Biochemist: Our target is the YjbR protein from Actinomycetes, or possibly one domain of it. The binder is a nanobody, numbered sequentially along its chain.

Target sequence: MPDRPDVPPALVERLRGLLRFPECHEEDAWTGVRWRVRKATVAHVFGGEDQLFRVTFRAEPQEVRAFEHLGHPYFRAGWGVDAVGVVLDGGTDWDEMAELLTDSYCIQAPRQLADAVDRPEPAG

Starting nanobody: QVQLVESGGGLVQAEGSLRLSCLVSGDQSGINMLGWYRQAPGKQREFVARILSRSKKLYADSVRGRFTISKDNSKKTLYLQMGSLQPEDTAVYYCRLRDGRIYWGQGTQVTVSS

Folding the sequences together gives this model.
């Protein structure tokens, strides 16, 4: 089995900047780095066997099939948990990523924490 | 706070077309999380379409190829162009915004007769 690459510190720092939400904590995972609010995972970045990095996050369950239909760079992250992932590369839309991660936080967090979140502005 | 007002529903014959509008008013930080949902009698509310980014849009399988979502940021309006309408598209259509909280419009009825 090919080894999965370690996530570069610069990529973690970029994602950290997008995940500055109330009570959202960064931690090392078995592979890569994840962010959680309470016991719920908001985001997880890790390397794949294809040597590309990817970030997974929560989406509304009804939207997961639509993400999957779009295909690359989106994928369905798991069997028992409705999560979406994005394969990261030079074409990654980081404004979109900010919105997707904000959505994930708002899904996972207690209501009062989610209500306090400022939404990122789209690039104009 | 945020208010969403849908319009453009009505009665249309099968294979017809309608355009729905959703006007967003009040305090909100962005509109990237705007989408359309619908609820047919006796069914759960279901996802229809959402704008993901400038060039990317999400559609439910049942409407892909027939419906087109779009927005006009200067008018703060989300649109749903519905084509090739069928009786199973009959539903109340709702605009939804997630901005910390979930906001729903009052809905607009679309009825497709055979």

What is the site like?

Structural biologist: It is largely helical and acidic. The target's E63, E96, E99 and D103 lie near a hydrophobic patch formed by A66, F67 and L70. All the structures, gains, losses and ties we discuss are computed, not measured.

Biochemist: Each mutant is compared with the template, our best design so far. The binder's R54, in CDR2, has no steady target contact. With R54→S, is the predicted hold any different?

Structural biologist: Yes, it holds on better, and this becomes the template. S54 packs on the target's D93 and hydrogen-bonds to E96. The pose shifts, trading several contacts, so the smaller side chain may let the loop settle differently.

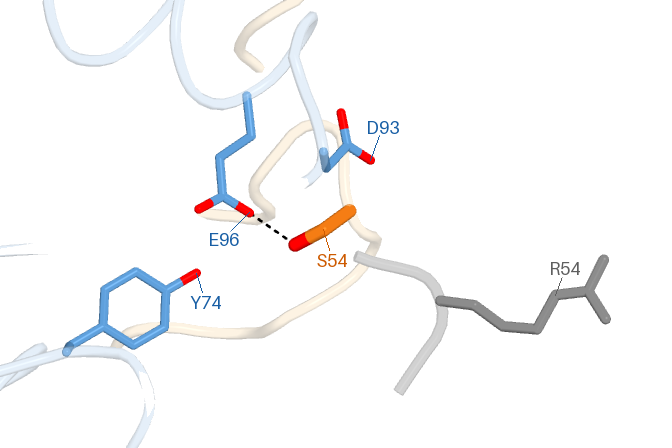
R54→S near target Y74, D93 and E96, with the old binder laid onto the new pose; the old side chain is gray, the new orange and target residues blue. Here and below, any dashes link polar atoms that lie close in one sampled model; the text follows the consensus of the predictions, so the two can differ.

Biochemist: In CDR3, R98 packs on the target's T102 and forms a salt bridge with D103. Would you expect R98→Y to help engagement?

Structural biologist: Yes, it should help, and we carry it forward. Y98 packs on the target's A98, E99 and T102, and hydrogen-bonds to T102. Laying a ring along the helix apparently outweighs losing the salt bridge.

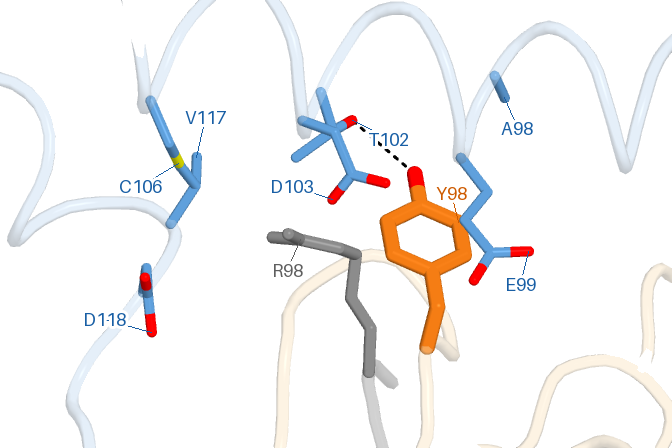
R98→Y near target A98, E99, T102, D103, C106, V117 and D118.

Biochemist: Starting from those tyrosine contacts, does Y98→L retain less predicted affinity than the template?

Structural biologist: Yes, it retains less, so tyrosine stays. Leucine still touches the target's E99 and T102 but loses A98 and the hydrogen bond, and the binder's I102 leaves D118. Having neither a flat ring nor a polar group may be the problem.

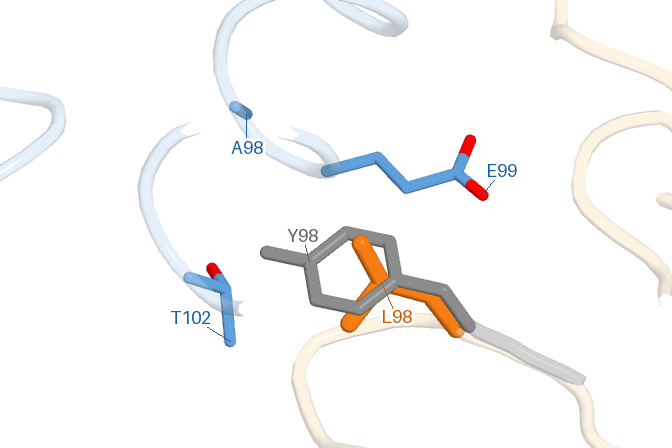
Y98→L near target A98, E99 and T102.

Biochemist: The binder's Y59 grazes the target's A66, while R96, in CDR3, forms salt bridges with E99 and D103. Do Y59→F and R96→E together change the modelled hold?

Structural biologist: Yes, it is far weaker, and both are dropped. F59 still only grazes A66, but the binder's E96 puts negative charge beside the target's D103. Repulsion is the likely cause, though the pair isn't separated.

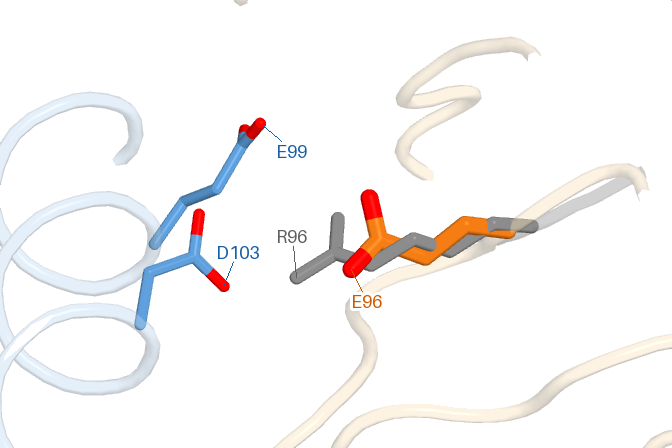
R96→E near target E99 and D103.

Biochemist: In CDR1, N32 has no steady contact, and M33 packs on the target's D95 and E99. Would you expect N32→K with M33→G to help?

Structural biologist: Yes, they should, and this mutant is the new template. K32 forms a salt bridge with D95, while G33 hardly reaches E99. The binder's S53 rearranges its contacts, and L52 gains packing on the target's F67. Added charge and freed space could both contribute, so neither mutation gets sole credit.

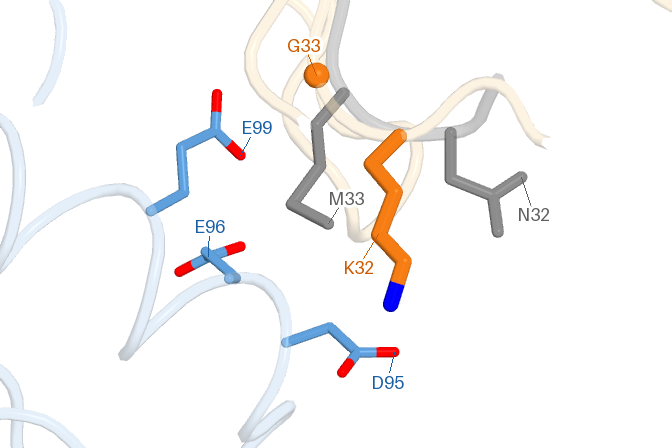
N32→K and M33→G near target D95, E96 and E99.

Biochemist: In this template, Y98 rests on the target's A98, E99 and T102. Does Y98→N retain less computed affinity?

Structural biologist: No, about the same, and we keep tyrosine. Asparagine still packs on E99 and T102, and hydrogen-bonds to the target's D103 and the backbone of E99. Those bonds seem to compensate for the missing ring.

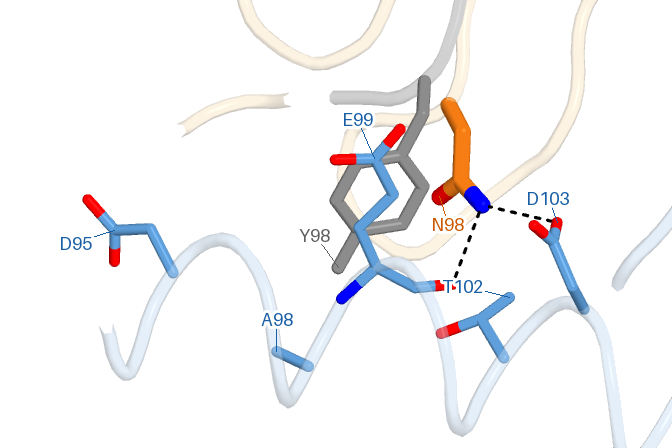
Y98→N near target D95, A98, E99, T102 and D103.

Biochemist: The binder's S53 packs on the target's D95 and E96, and both its side chain and backbone hydrogen-bond to E99. Does S53→I alter the predicted hold?

Structural biologist: Not really, so serine stays. Isoleucine packs on the same residues and keeps the backbone bond, suggesting the hydroxyl is dispensable. The binder's K56 gains a salt bridge to E96 as K32 loses its own to D95.

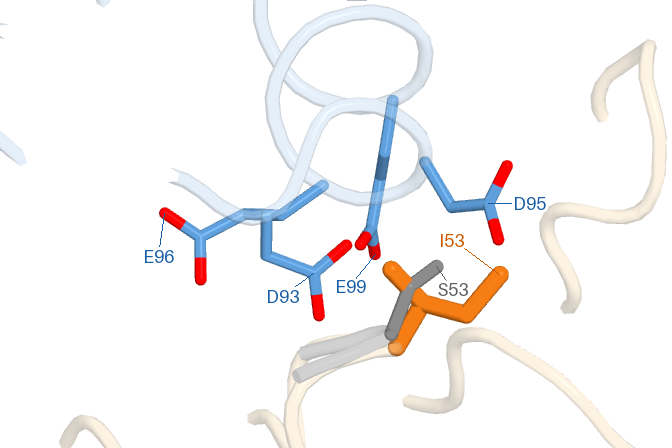
S53→I near target D93, D95, E96 and E99.

Biochemist: Back to Y98, lying against the target's A98, E99 and T102. Would you expect Y98→P to help engagement?

Structural biologist: No, it should hinder it, and we discard it. Proline gives up those contacts and packs on D103 instead. The pose shifts and the binder's K32 loses its salt bridge. Proline's constrained backbone may reshape the loop.

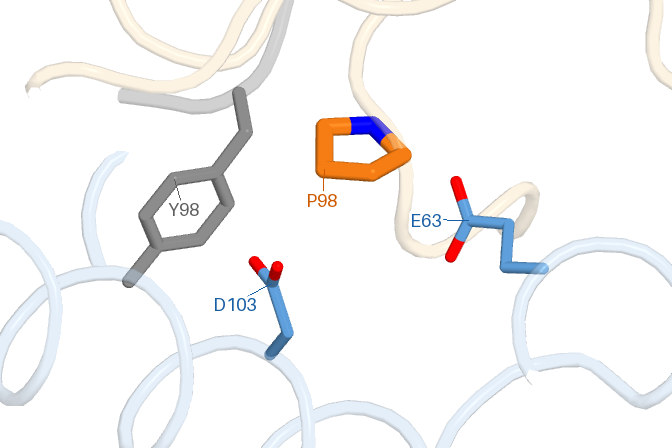
Y98→P near target E63 and D103, with the old binder laid onto the new pose.

Biochemist: G33 only brushes the target's E99. The binder's I102, in CDR3, packs on T102 and D118 and makes a backbone hydrogen bond with V117. Does G33→H with I102→Y retain less predicted affinity?

Structural biologist: Yes, less, so neither is kept. H33 packs on D95 and E99 and hydrogen-bonds to E99. Y102 hydrogen-bonds to the target's D103 but loses the V117 bond, and the binder's Y37 loses its bond to E63. The added bulk may disturb the fit, but I can't say at which position.

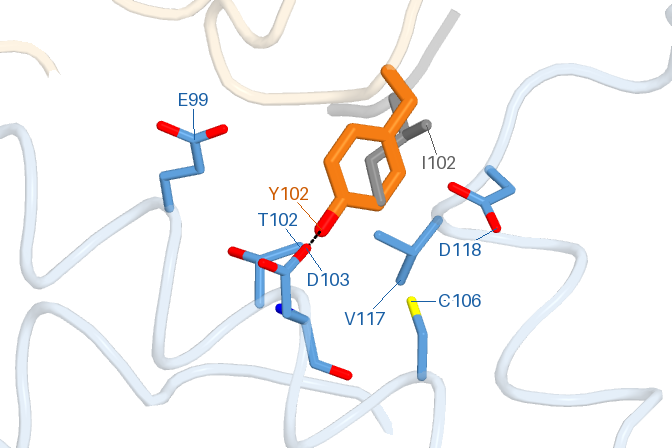
I102→Y near target E99, T102, D103, C106, V117 and D118.

Biochemist: L58, in CDR2, covers the target's A66, F67 and L70. If we swap in L58→A, is the modelled hold different?

Structural biologist: Not really, and the template stands. Alanine only skims A66 and L70, so leucine's packing seems to contribute little.

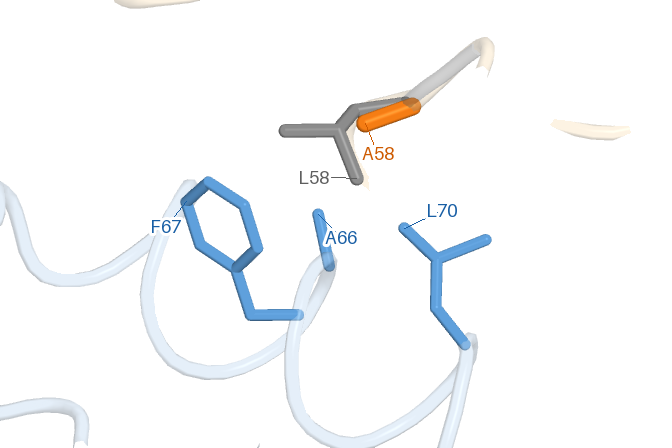
L58→A near target A66, F67 and L70.

Biochemist: With L58 on that patch and Y59 just brushing A66, would you expect L58→H plus Y59→N to help?

Structural biologist: No, they should hinder engagement, so both go. H58 keeps the patch contacts and hydrogen-bonds to the target's E63, while the binder's Y37 loses its bond there. N59 barely reaches A66. Histidine may compete for E63, or losing tyrosine may unsettle the nanobody.

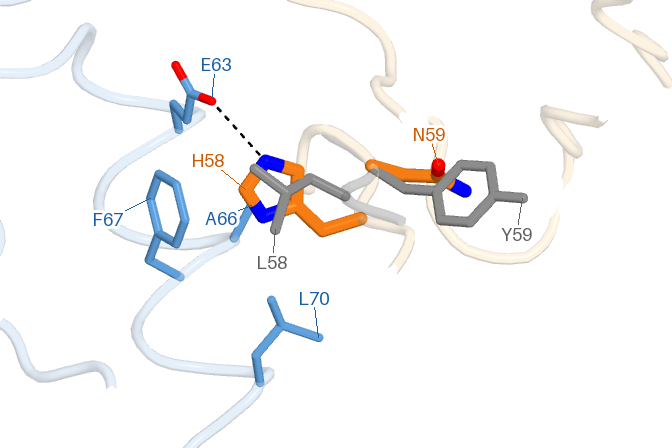
L58→H and Y59→N near target E63, A66, F67 and L70.

Biochemist: The binder's R96 now forms a salt bridge with the target's D103. Does R96→H retain less computed affinity?

Structural biologist: No, about the same, though arginine stays. Histidine makes no steady contact, so the bridge looks optional. The earlier glutamate mutant may therefore have suffered more from repulsion than from losing arginine.

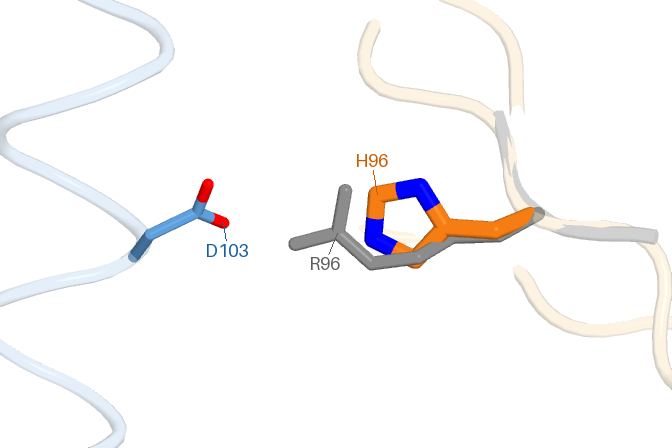
R96→H near target D103.

Biochemist: I102 touches the target's T102 and D118, and its backbone pairs with V117. Does I102→L change the predicted hold?

Structural biologist: No real change, so we keep isoleucine. Leucine loses T102 but preserves the D118 packing and the backbone bond, which may matter more.

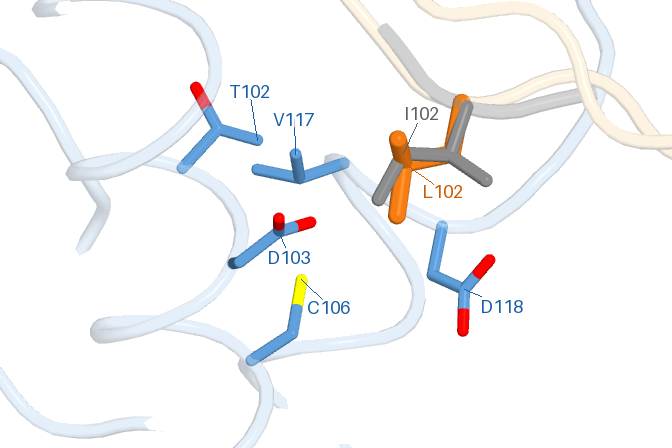
I102→L near target T102, D103, C106, V117 and D118.

Biochemist: Given Y98's packing on the target's A98, E99 and T102, would you expect Y98→W to help?

Structural biologist: No, predicted engagement is about the same, and tyrosine remains. Tryptophan covers the same residues, so the larger ring appears to add nothing.

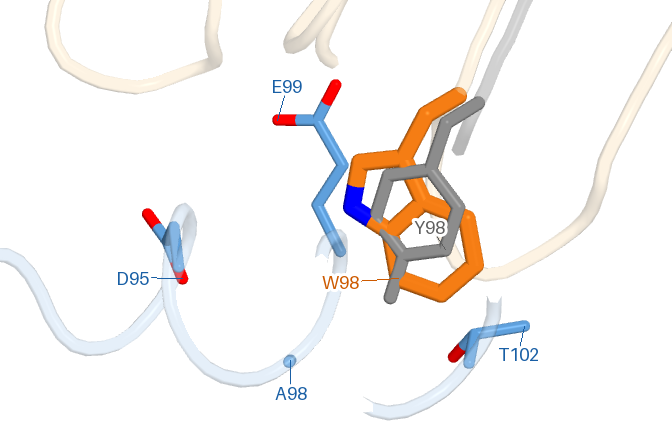
Y98→W near target D95, A98, E99 and T102.

Biochemist: Return to L58, on the target's A66, F67 and L70. Does L58→V retain less modelled affinity?

Structural biologist: No, much the same, and the template is unchanged. Valine keeps A66 and L70 but loses F67. As with alanine, a smaller nonpolar side chain seems sufficient.

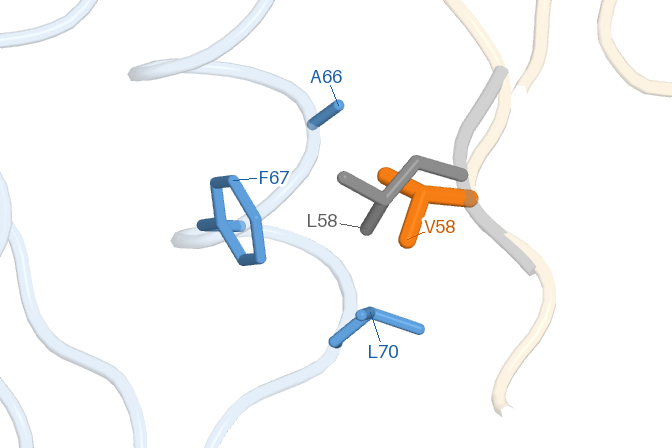
L58→V near target A66, F67 and L70.

Biochemist: The binder's K57 grazes the target's L70, and Y98 lies on A98, E99 and T102. Do K57→D and Y98→E together change the predicted hold?

Structural biologist: Yes, it weakens, and neither is kept. D57 still only grazes L70. E98 packs on E99 and T102 but brings negative charge close to E99 and D103. Repulsion is plausible, although D57 may contribute.

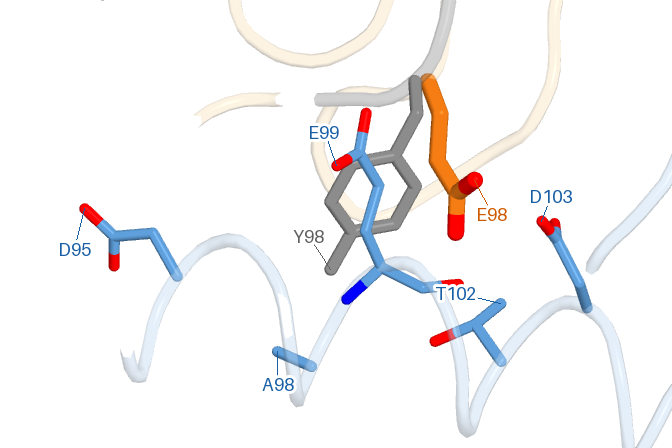
Y98→E near target D95, A98, E99, T102 and D103.

Biochemist: Which design is best overall?

Structural biologist: The one carrying N32→K, M33→G, R54→S and R98→Y. It is predicted to bind far better than the start, with a confidently modelled interface.

Final nanobody: QVQLVESGGGLVQAEGSLRLSCLVSGDQSGIKGLGWYRQAPGKQREFVARILSSSKKLYADSVRGRFTISKDNSKKTLYLQMGSLQPEDTAVYYCRLYDGRIYWGQGTQVTVSS

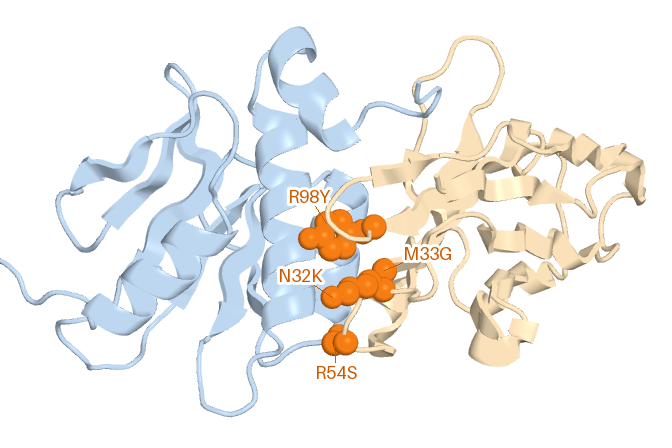
The final complex, with the target pale blue, the binder pale orange and side chains that differ from the start as orange spheres.

Biochemist: So what does this target want from a binder?

Structural biologist: The predictions favor positive or neutral polar groups facing its acidic surface. The binder's R50 bridges the target's E63, E99 and D103, and a small serine at 54 bonds to E96. K32, introduced together with G33, reaches D95. Position 98 favors an aromatic ring on the target's A98, E99 and T102, or asparagine with its hydrogen bonds.

The binder's Y37, E46, F47, L52 and K56 also line the interface, but like R50 they are untested. Position 102 accepts isoleucine or leucine, with its backbone paired to the target's V117. Position 58 tolerates smaller nonpolar residues, 53 isoleucine and 96 histidine.

The predictions argue against leucine or proline at 98. From paired mutations, they also caution against acids at 96 or 98, added bulk at 33 and 102 together, and histidine at 58 combined with asparagine at 59.